Side-chain changes in a nanobody designed against a YCII-related domain-containing protein

Target, a YCII-related domain-containing protein: MSTSAPQTPTKLIVLAAFVRDEEGELRPAFEPQECQSEIQAKHRAMLMASGGAYAGVLSWWREADLINGEFGEPVEIYRWGEVPEME

Starting nanobody, numbered sequentially rather than by an antibody scheme: QLQLQESGPGLVKPSETLSLTCTVSGGSSSPYLTLYGWIRQPPGKGLEWIGHIYHYGGTHYNPSLENRVTISVDTSKNQFSLKLSSVTAADTAVYYCARWDVDLTIAGGTIIIYRGQGTLVTVSS

Folding the sequences together gives this model.
């Protein structure tokens, strides 16, 4: 944790899913979604993972400084299947 | 080209509700996580995030304001709004509507910020 947090930090909780296209490339199944809570995000991610529609599911959060356009480090909530590297 | 334009009264009496509308034009669909919301700057002070809305249903508000603030969307008019209740002189500020495109496919991630020109709202009796 940095010692200089954003002045008005918000937690940006994100849920994403991935599919393989016809060339075998891993692509987002939809635009990333914001969730209201970590609990909601994990629950939705687990349902997506069990449903069979996606090759991979990933959920994380980051502190976000929406004034300065800056992020903290990602904190993983849930991971299943084939997902891109978080960089 | 994306444009954001604030509209609403520039003078509000104490204890009343500040109400502003942002009209969005030129925007297109985006592969990013797109948020709409409001920022303000009181005279002589820094910028303060008020809140944002994710158009598939979630609002997030600055905890210092959350009991007085409502942000809503009218997608049929490409508009979103701010209502801030029970205002005092401390709510005098330049108010900006904003859009954030959050790009999560790049290492470290980036936030692209679009803001309107701002509108001064004075709270005065």
């Amino acid at each position: 944790m940095s010692t200089s947090a954003p002045q008005t930090p918000t937690k940006l909780i994100v849920l994403a899913a991935f599919v393989r296209d016809e060339e075998g490339e891993l692509r987002p199944a939809f635009e990333p979604q914001e969730c209201q809570s970590e609990i909601q995000a994990k629950h939705r991610a687990m349902l997506m993972a069990s449903g069979g529609a996606y090759a991979g599911v990933l959920s994380w959060w980051r502190e976000a400084d929406l004034i300065n356009g800056e992020f903290g480090e990602p904190v993983e909530i849930y991971r299943w299947g084939e997902v891109p590297e978080m960089e | 080209q994306l444009q954001l334009q604030e509209s609403g009264p520039g003078l509000v009496k104490p204890s009343e509700t500040l109400s502003l509308t942002c009209t969005v034009s030129g925007g297109s669909s985006s592969p990013y996580l797109t948020l709409y919301g409001w920022i303000r700057q009181p005279p002589g002070k820094g910028l303060e995030w008020i809140g944002h809305i994710y158009h598939y249903g979630g609002t997030h508000y600055n905890p210092s304001l959350e009991n007085r603030v409502t942000i809503s969307v009218d997608t049929s008019k490409n508009q979103f709004s701010l209502k801030l209740s029970s205002v005092t002189a401390a709510d005098t500020a330049v108010y900006y509507c904003a859009r954030w495109d959050v790009d999560l496919t790049i290492a470290g991630g980036t936030i692209i910020i679009y803001r309107g020109q701002g509108t001064l709202v004075t709270v005065s009796s």

All structures and binding outcomes here were computed, and none was checked by experiment.

Mutant 1. The starting nanobody served as the template, meaning the best design so far. A107→G removed a CDR3 methyl group that rested against target E87. The change was predicted to be neutral and was not kept. G107 only grazed target R62, M86 and E87, while binder I106 gained contact with target W60, perhaps making up the difference.

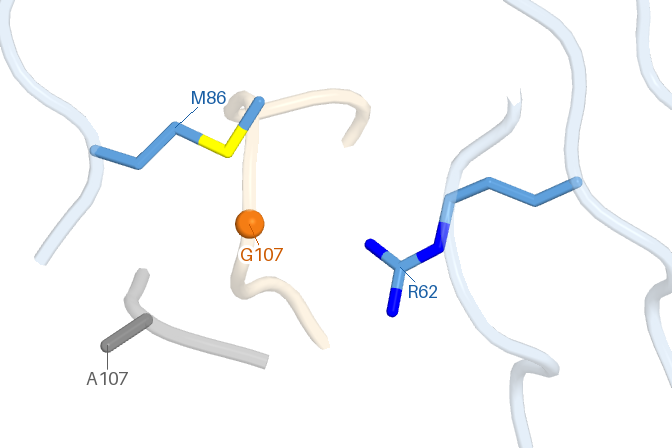
A107→G near target R62 and M86, with the old binder overlaid on the new pose, the old residue in gray, the new one in orange and target residues in blue. Only one of the repeated predictions is pictured each time, with dashes for its possible hydrogen bonds; some don't hold up in repeat predictions, and the text doesn't count them.

Mutant 2. L104→I/A107→I altered two CDR3 residues: L104 lay against target V14, P32, W60 and F71, and A107 against E87. Predicted affinity held steady, and the template stayed. The isoleucines preserved those contacts except the one with F71, and binder G108 lost its backbone hydrogen bond to target R62. Similar hydrophobic coverage probably sufficed.

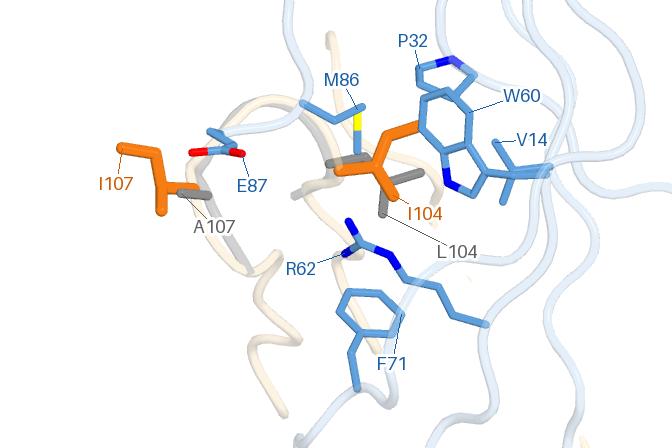
L104→I/A107→I among target residues including V14, P32, W60, F71 and E87.

Mutant 3. L33→V/H52→L/W100→M made a change in each CDR. L33 had touched target L12, Q33 and E34. H52 and W100 both leaned on target L66, with H52 hydrogen bonding to E34 and W100 to the L66 backbone. The mutant came out behind in the prediction and was dropped. The pose shifted, V33 reached only target E34, and L52 and M100 touched L66 without making either hydrogen bond. Binder H60 also let go of E34. Losing these polar anchors was a plausible cause, although no change was tested alone.

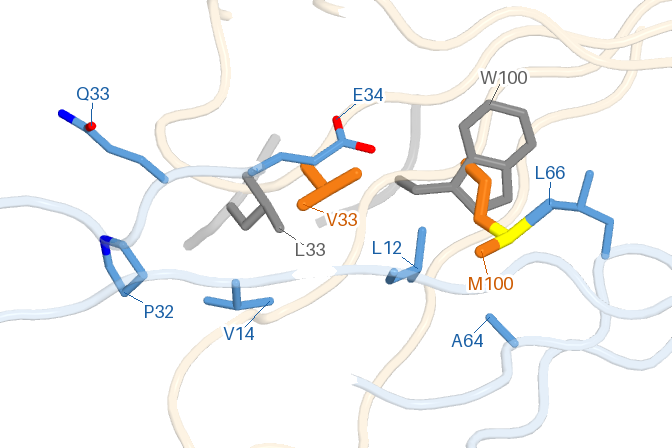
L33→V and W100→M with target residues including L12, Q33, E34 and L66.

Mutant 4. In Y54→T/G108→W/T110→M, the old CDR2 tyrosine had rested on target Q33 and E34, while in CDR3 the G108 backbone bonded to target R62 and T110 brushed F71. The set was predicted to be harmless but offered no reason to replace the template. W108 kept the backbone bond and added packing against target W60 and R62, T54 retained only E34, and M110 stayed peripheral. Gains and losses may have cancelled.

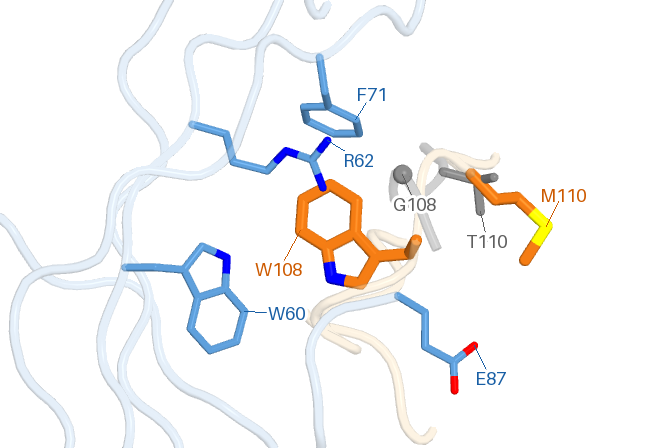
G108→W and T110→M beside target W60, R62, F71 and E87.

Mutant 5. S30→H/Y54→R/I113→W replaced the same tyrosine and two fringe residues, S30 of CDR1 near target E31 and I113 of CDR3 near the target's L66 to G69 stretch. The prediction put this mutant level with the template, which was retained. W113 settled against target I67, N68 and G69, R54 touched E34, and H30 remained marginal. However, the pose moved, and binder L33, V102 and L104 each lost a hydrophobic partner, suggesting that packing had merely been redistributed.

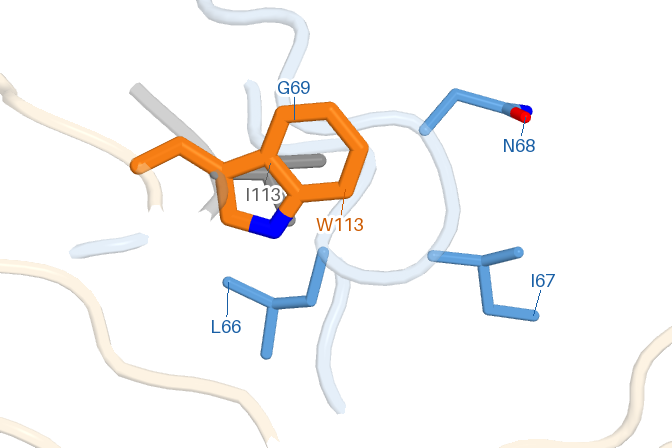
I113→W beside target L66, I67, N68 and G69, with the old binder overlaid on the new pose.

Mutant 6. H60→K exchanged a CDR2 histidine that hydrogen bonded to target E34 and Q36. On its own it was predicted to be neutral, and it was set aside. K60 formed a salt bridge with target E34 and a hydrogen bond to the K11 backbone, but gave up Q36. Lysine suits an acidic neighbour, yet here it seemed to trade one useful set of polar contacts for another.

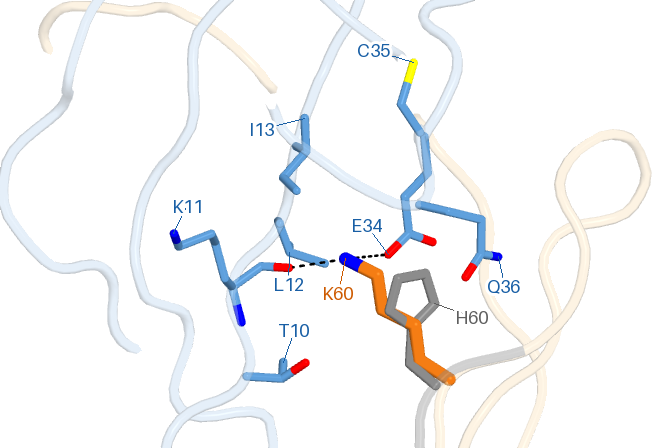
H60→K with target residues including K11, E34 and Q36.

Mutant 7. Y54→I/T110→I placed isoleucines where the binder had packed against target Q33 and E34 and skimmed F71. Predicted affinity hardly moved, so neither was kept. I54 lay against target E34 and Q36, and I110 still scarcely reached F71. Binder I106 gained contacts while L33 lost target E34. Together with mutants 4 and 5, this suggested that position 54 did not need an aromatic ring.

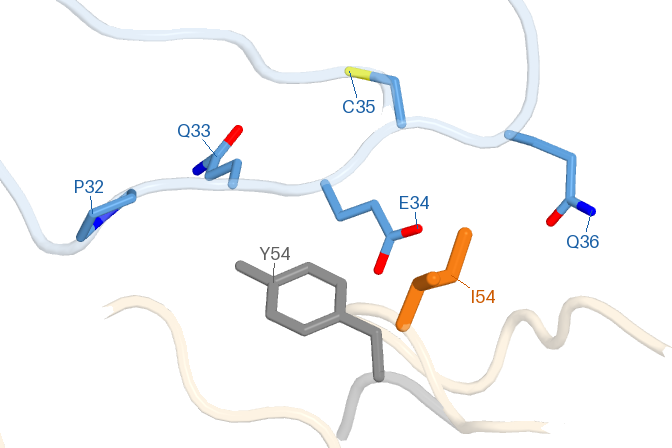
Y54→I alongside the target segment from P32 to Q36.

Mutant 8. Y32→H/H52→Y/A107→R changed a CDR1 residue at the edge of target E31, the histidine bonded to target E34, and the alanine against target E87. The combination was predicted to be deleterious and was discarded. Y52 touched target T10 and L66 but made no bond to E34, while H32 and R107 made only glancing contacts. Binder L33 and W49 also lost packing. Both mutants lacking H52 had lost its hydrogen bond and fallen behind, which implicated that bond without isolating it.

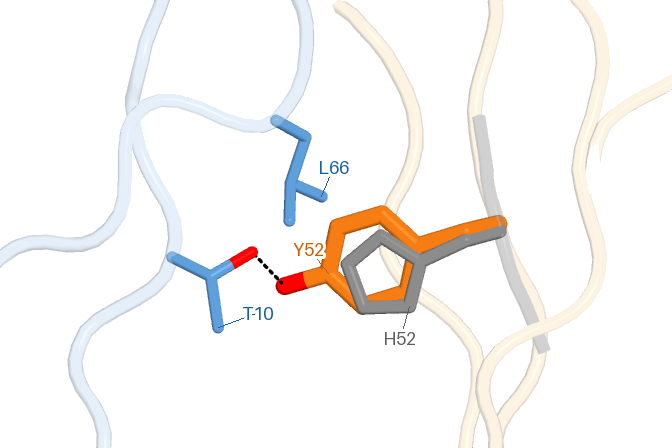
H52→Y near target T10 and L66, with the old binder overlaid on the new pose.

Mutant 9. L33→F/G108→D/I111→M involved the leucine on target L12, Q33 and E34, the glycine bonded to target R62, and a CDR3 isoleucine on target G69 and F71. It came out even in the prediction, leaving the template unchanged. F33 and D108 were left with only faint contact, whereas M111 kept both partners and extended to target L66. Methionine's longer, flexible chain may have offset the losses.

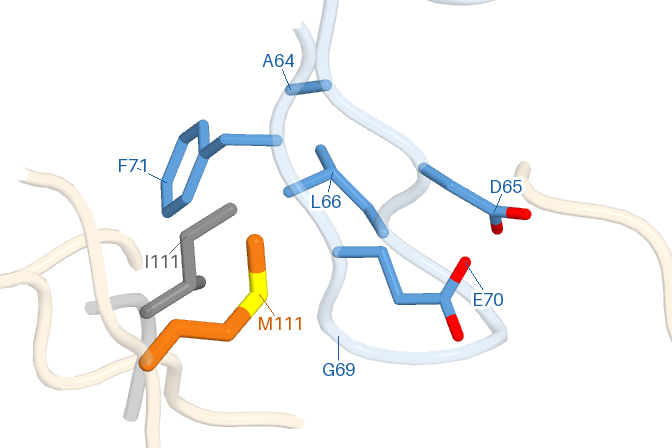
I111→M with target residues including L66, G69 and F71.

Mutant 10. H60→K/L104→V/I111→M revisited the histidine bonded to target E34 and Q36, the leucine on target V14, P32, W60 and F71, and the isoleucine on G69 and F71. Predicted affinity increased, and this mutant became the template. K60 again paired with target E34 and the K11 backbone, and M111 again reached L66. The smaller V104 kept target V14 and P32 and made a backbone hydrogen bond to W60, though binder G108 lost its bond to R62. Since K60 alone had been neutral, the gain probably required one or both CDR3 changes.

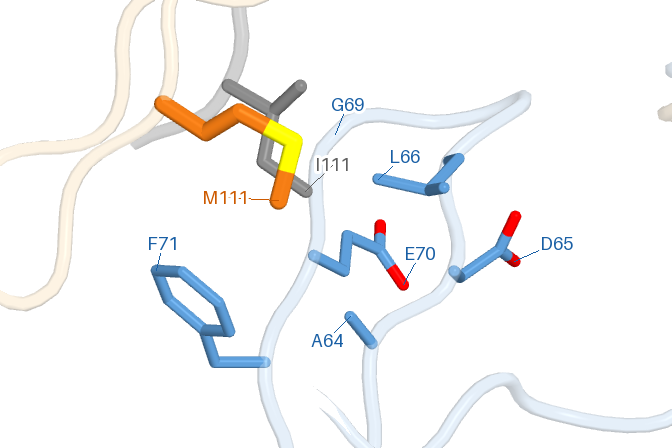
I111→M beside target A64, D65, L66, G69, E70 and F71.

Mutant 11. Before T59→D/V102→L/T105→I, the backbone of CDR2 residue T59 bonded to target Q36, while in CDR3 V102 touched target L12 and F71 and T105 grazed P84 and E85. The changes were predicted to be neutral and were not carried forward. D59 kept the bond, as a backbone interaction readily allows, and L102 kept the same partners. I105 found new packing on target F18 and P32, so the contacts did not explain the lack of improvement.

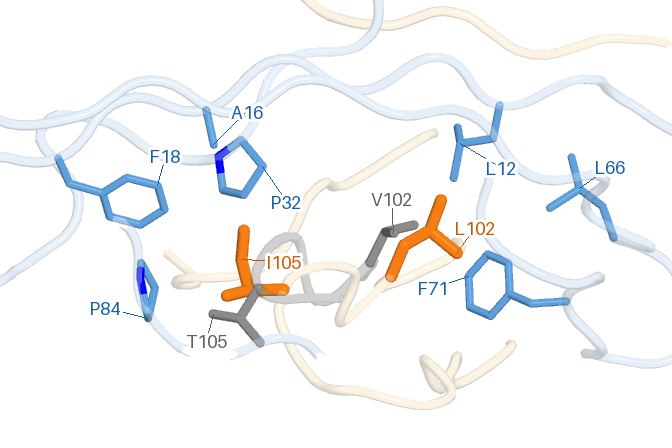
V102→L and T105→I with target residues including L12, F18, P32 and F71.

Mutant 12. Y54→D/A107→G/G109→P replaced the tyrosine on target Q33 and E34 and two loosely engaged CDR3 residues, A107 near target E85 and E87 and G109 near R62 and F71. The trio was predicted to be beneficial and entered the template. D54 hydrogen bonded to the backbone of target E34, P109 packed against F71, and G107 made little contact. Binder T34 and Y56 also gained hydrogen bonds to target E31. Aspartate can accept a bond from a backbone NH even beside acidic residues, and proline may have stiffened CDR3, but their contributions could not be separated.

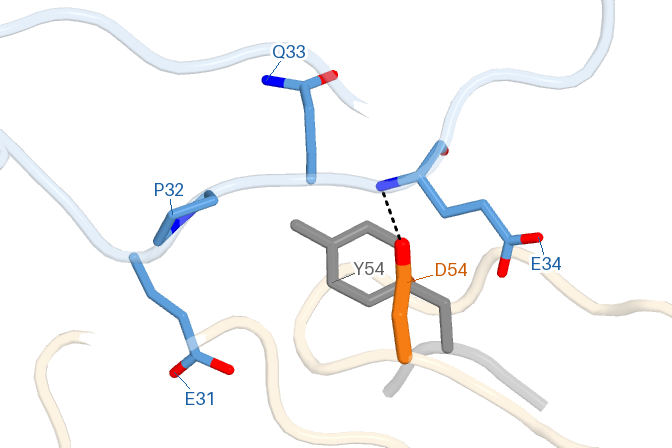
Y54→D beside target E31, P32, Q33 and E34.

Mutant 13. Y56→D/W100→I/D103→V replaced two aromatics and a CDR3 aspartate that had no lasting target contact. Y56 of CDR2 had covered target E31 and Q33 and bonded to the E31 backbone, much as W100 held target L66. Predicted affinity decreased sharply, and the template stood. Neither D56 nor V103 engaged the target consistently, and I100 touched L66 without a hydrogen bond. The pose shifted, and binder T34 and D54 lost their bonds too. Removing two rings that both packed and donated hydrogen bonds probably mattered, and target E31 may also have repelled D56.

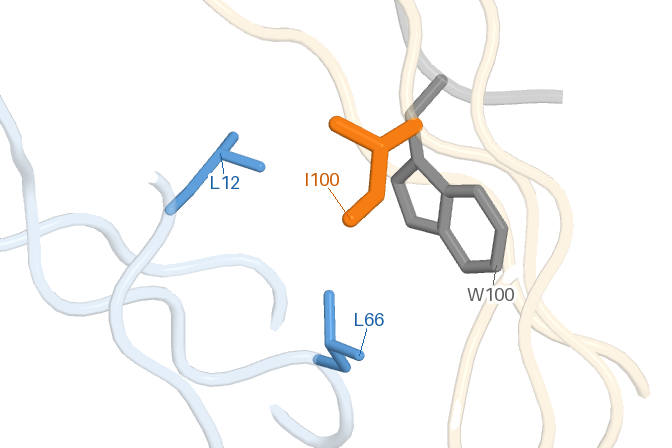
W100→I near target L12 and L66.

Mutant 14. V104→L/M111→I restored two starting residues. V104 had been touching target V14, P32 and W60, with a backbone bond to W60, and M111 had spanned target L66, G69 and F71. The reversal was predicted to be very harmful and was rejected. L104 kept the packing but not the bond, I111 fell short of L66, and binder T34 lost its bond to target E31. This supported the importance of V104 and M111 as a pair in this template, without showing which mattered more.

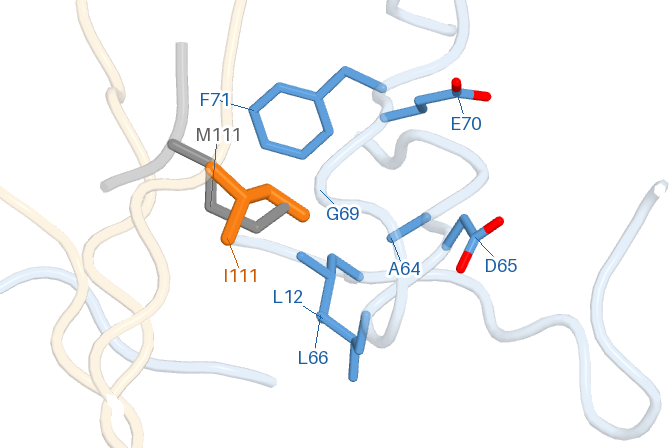
M111→I with target residues including L12, L66, G69 and F71.

Mutant 15. H55→S shortened a CDR2 residue that lay against target E31. The mutant came out ahead in the prediction and became the template. S55 hydrogen bonded to E31, suggesting that a small hydroxyl suited this carboxylate better than a ring that merely touched it. Distant adjustments may also have helped: binder G107 formed a backbone-to-backbone bond with target E87, and P109 reached target W60.

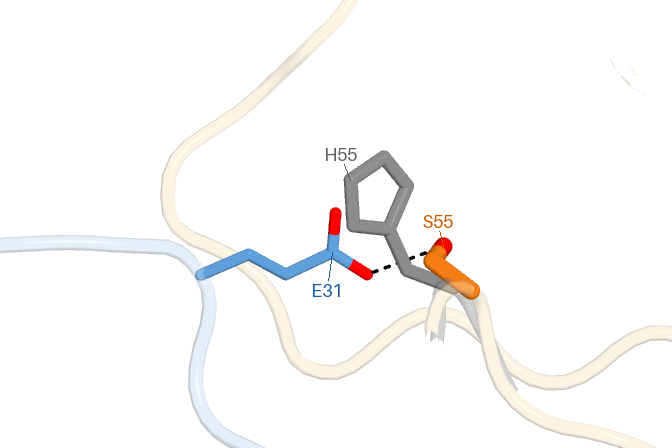
H55→S next to target E31.

Mutant 16. G58→S/I106→T changed two residues with only slight contact, G58 of CDR2 near target Q36 and I106 of CDR3 near target E85. The pair was predicted to be helpful, and both were kept. S58 hydrogen bonded to target Q36 and to the backbone of E34, while T106 remained at the margin. The added serine hydroxyl was the likelier source of the gain, though it was not tested separately.

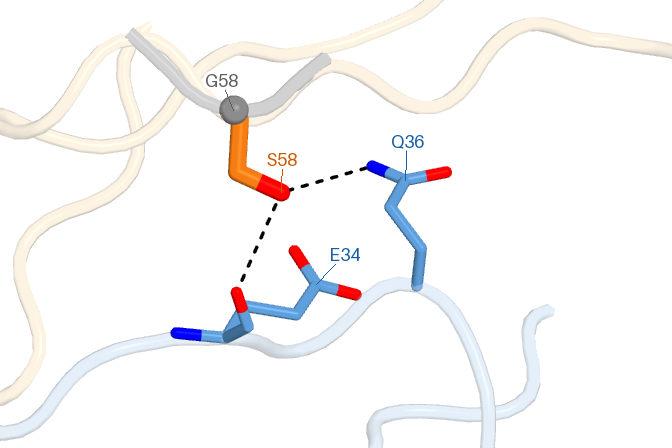
G58→S beside target E34 and Q36.

Mutant 17. D54→H replaced the CDR2 aspartate bonded to the backbone of target E34. Predicted affinity decreased, so D54 stayed. H54 leaned on E34 and bonded to the target's P32 backbone instead, while binder Y56 and S58 lost their own bonds to the target backbone. Position 54 had tolerated varied side chains earlier, but once this network had formed, the larger ring apparently disturbed it.

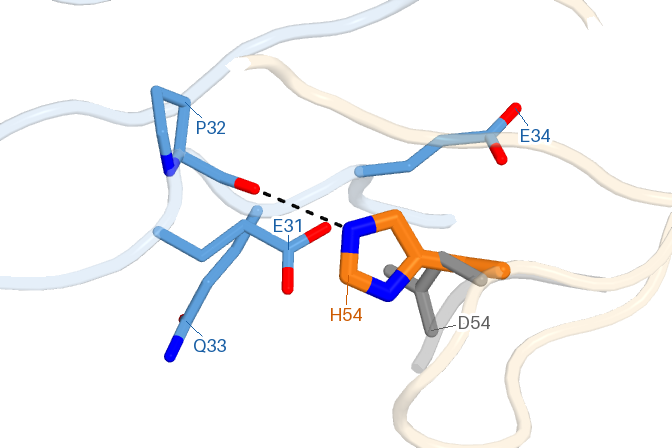
D54→H beside target E31, P32, Q33 and E34.

The best design overall was mutant 16, which came out far ahead of the starting nanobody in the prediction and had a confidently modelled interface. It carried Y54→D/H55→S/G58→S/H60→K/L104→V/I106→T/A107→G/G109→P/I111→M.

Final sequence: QLQLQESGPGLVKPSETLSLTCTVSGGSSSPYLTLYGWIRQPPGKGLEWIGHIDSYGSTKYNPSLENRVTISVDTSKNQFSLKLSSVTAADTAVYYCARWDVDVTTGGPTMIIYRGQGTLVTVSS

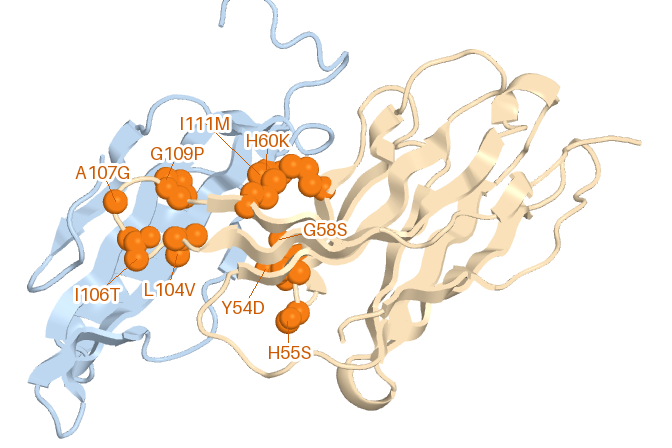
The final complex, with the target in pale blue, the binder in pale orange and side chains that differ from the start as orange spheres.

Along the target's E31 to Q36 segment, the predictions favored a CDR2 rich in hydrogen bonds to both side chains and backbone. That meant short polar residues at binder positions 54, 55 and 58 (aspartate, serine and serine), tyrosine at 56 over target E31 and Q33, and H52 and K60 as partners for target E34.

In CDR3, they favored well-fitted hydrophobic residues: a compact V104 against target V14, P32 and W60, a long M111 across L66, G69 and F71, and V102 and P109 against F71. Binder W100 supplied both packing and a hydrogen bond at target L66, and the backbones of G107 and G108 met target E87. Framework residues I39, L47 and W49, which were never varied, added nonpolar packing around target L66 and I67.

The predictions disfavored mutants that removed the hydrogen-bonding groups of binder H52, Y56 or W100, although each was replaced only alongside other changes. They also argued against replacing D54 with histidine, or restoring leucine at 104 and isoleucine at 111 together. Mutants with large hydrophobic residues at binder positions 105, 108, 110 or 113 brought no predicted gain, whereas every adopted mutant formed new hydrogen bonds while keeping the target's hydrophobic patch covered.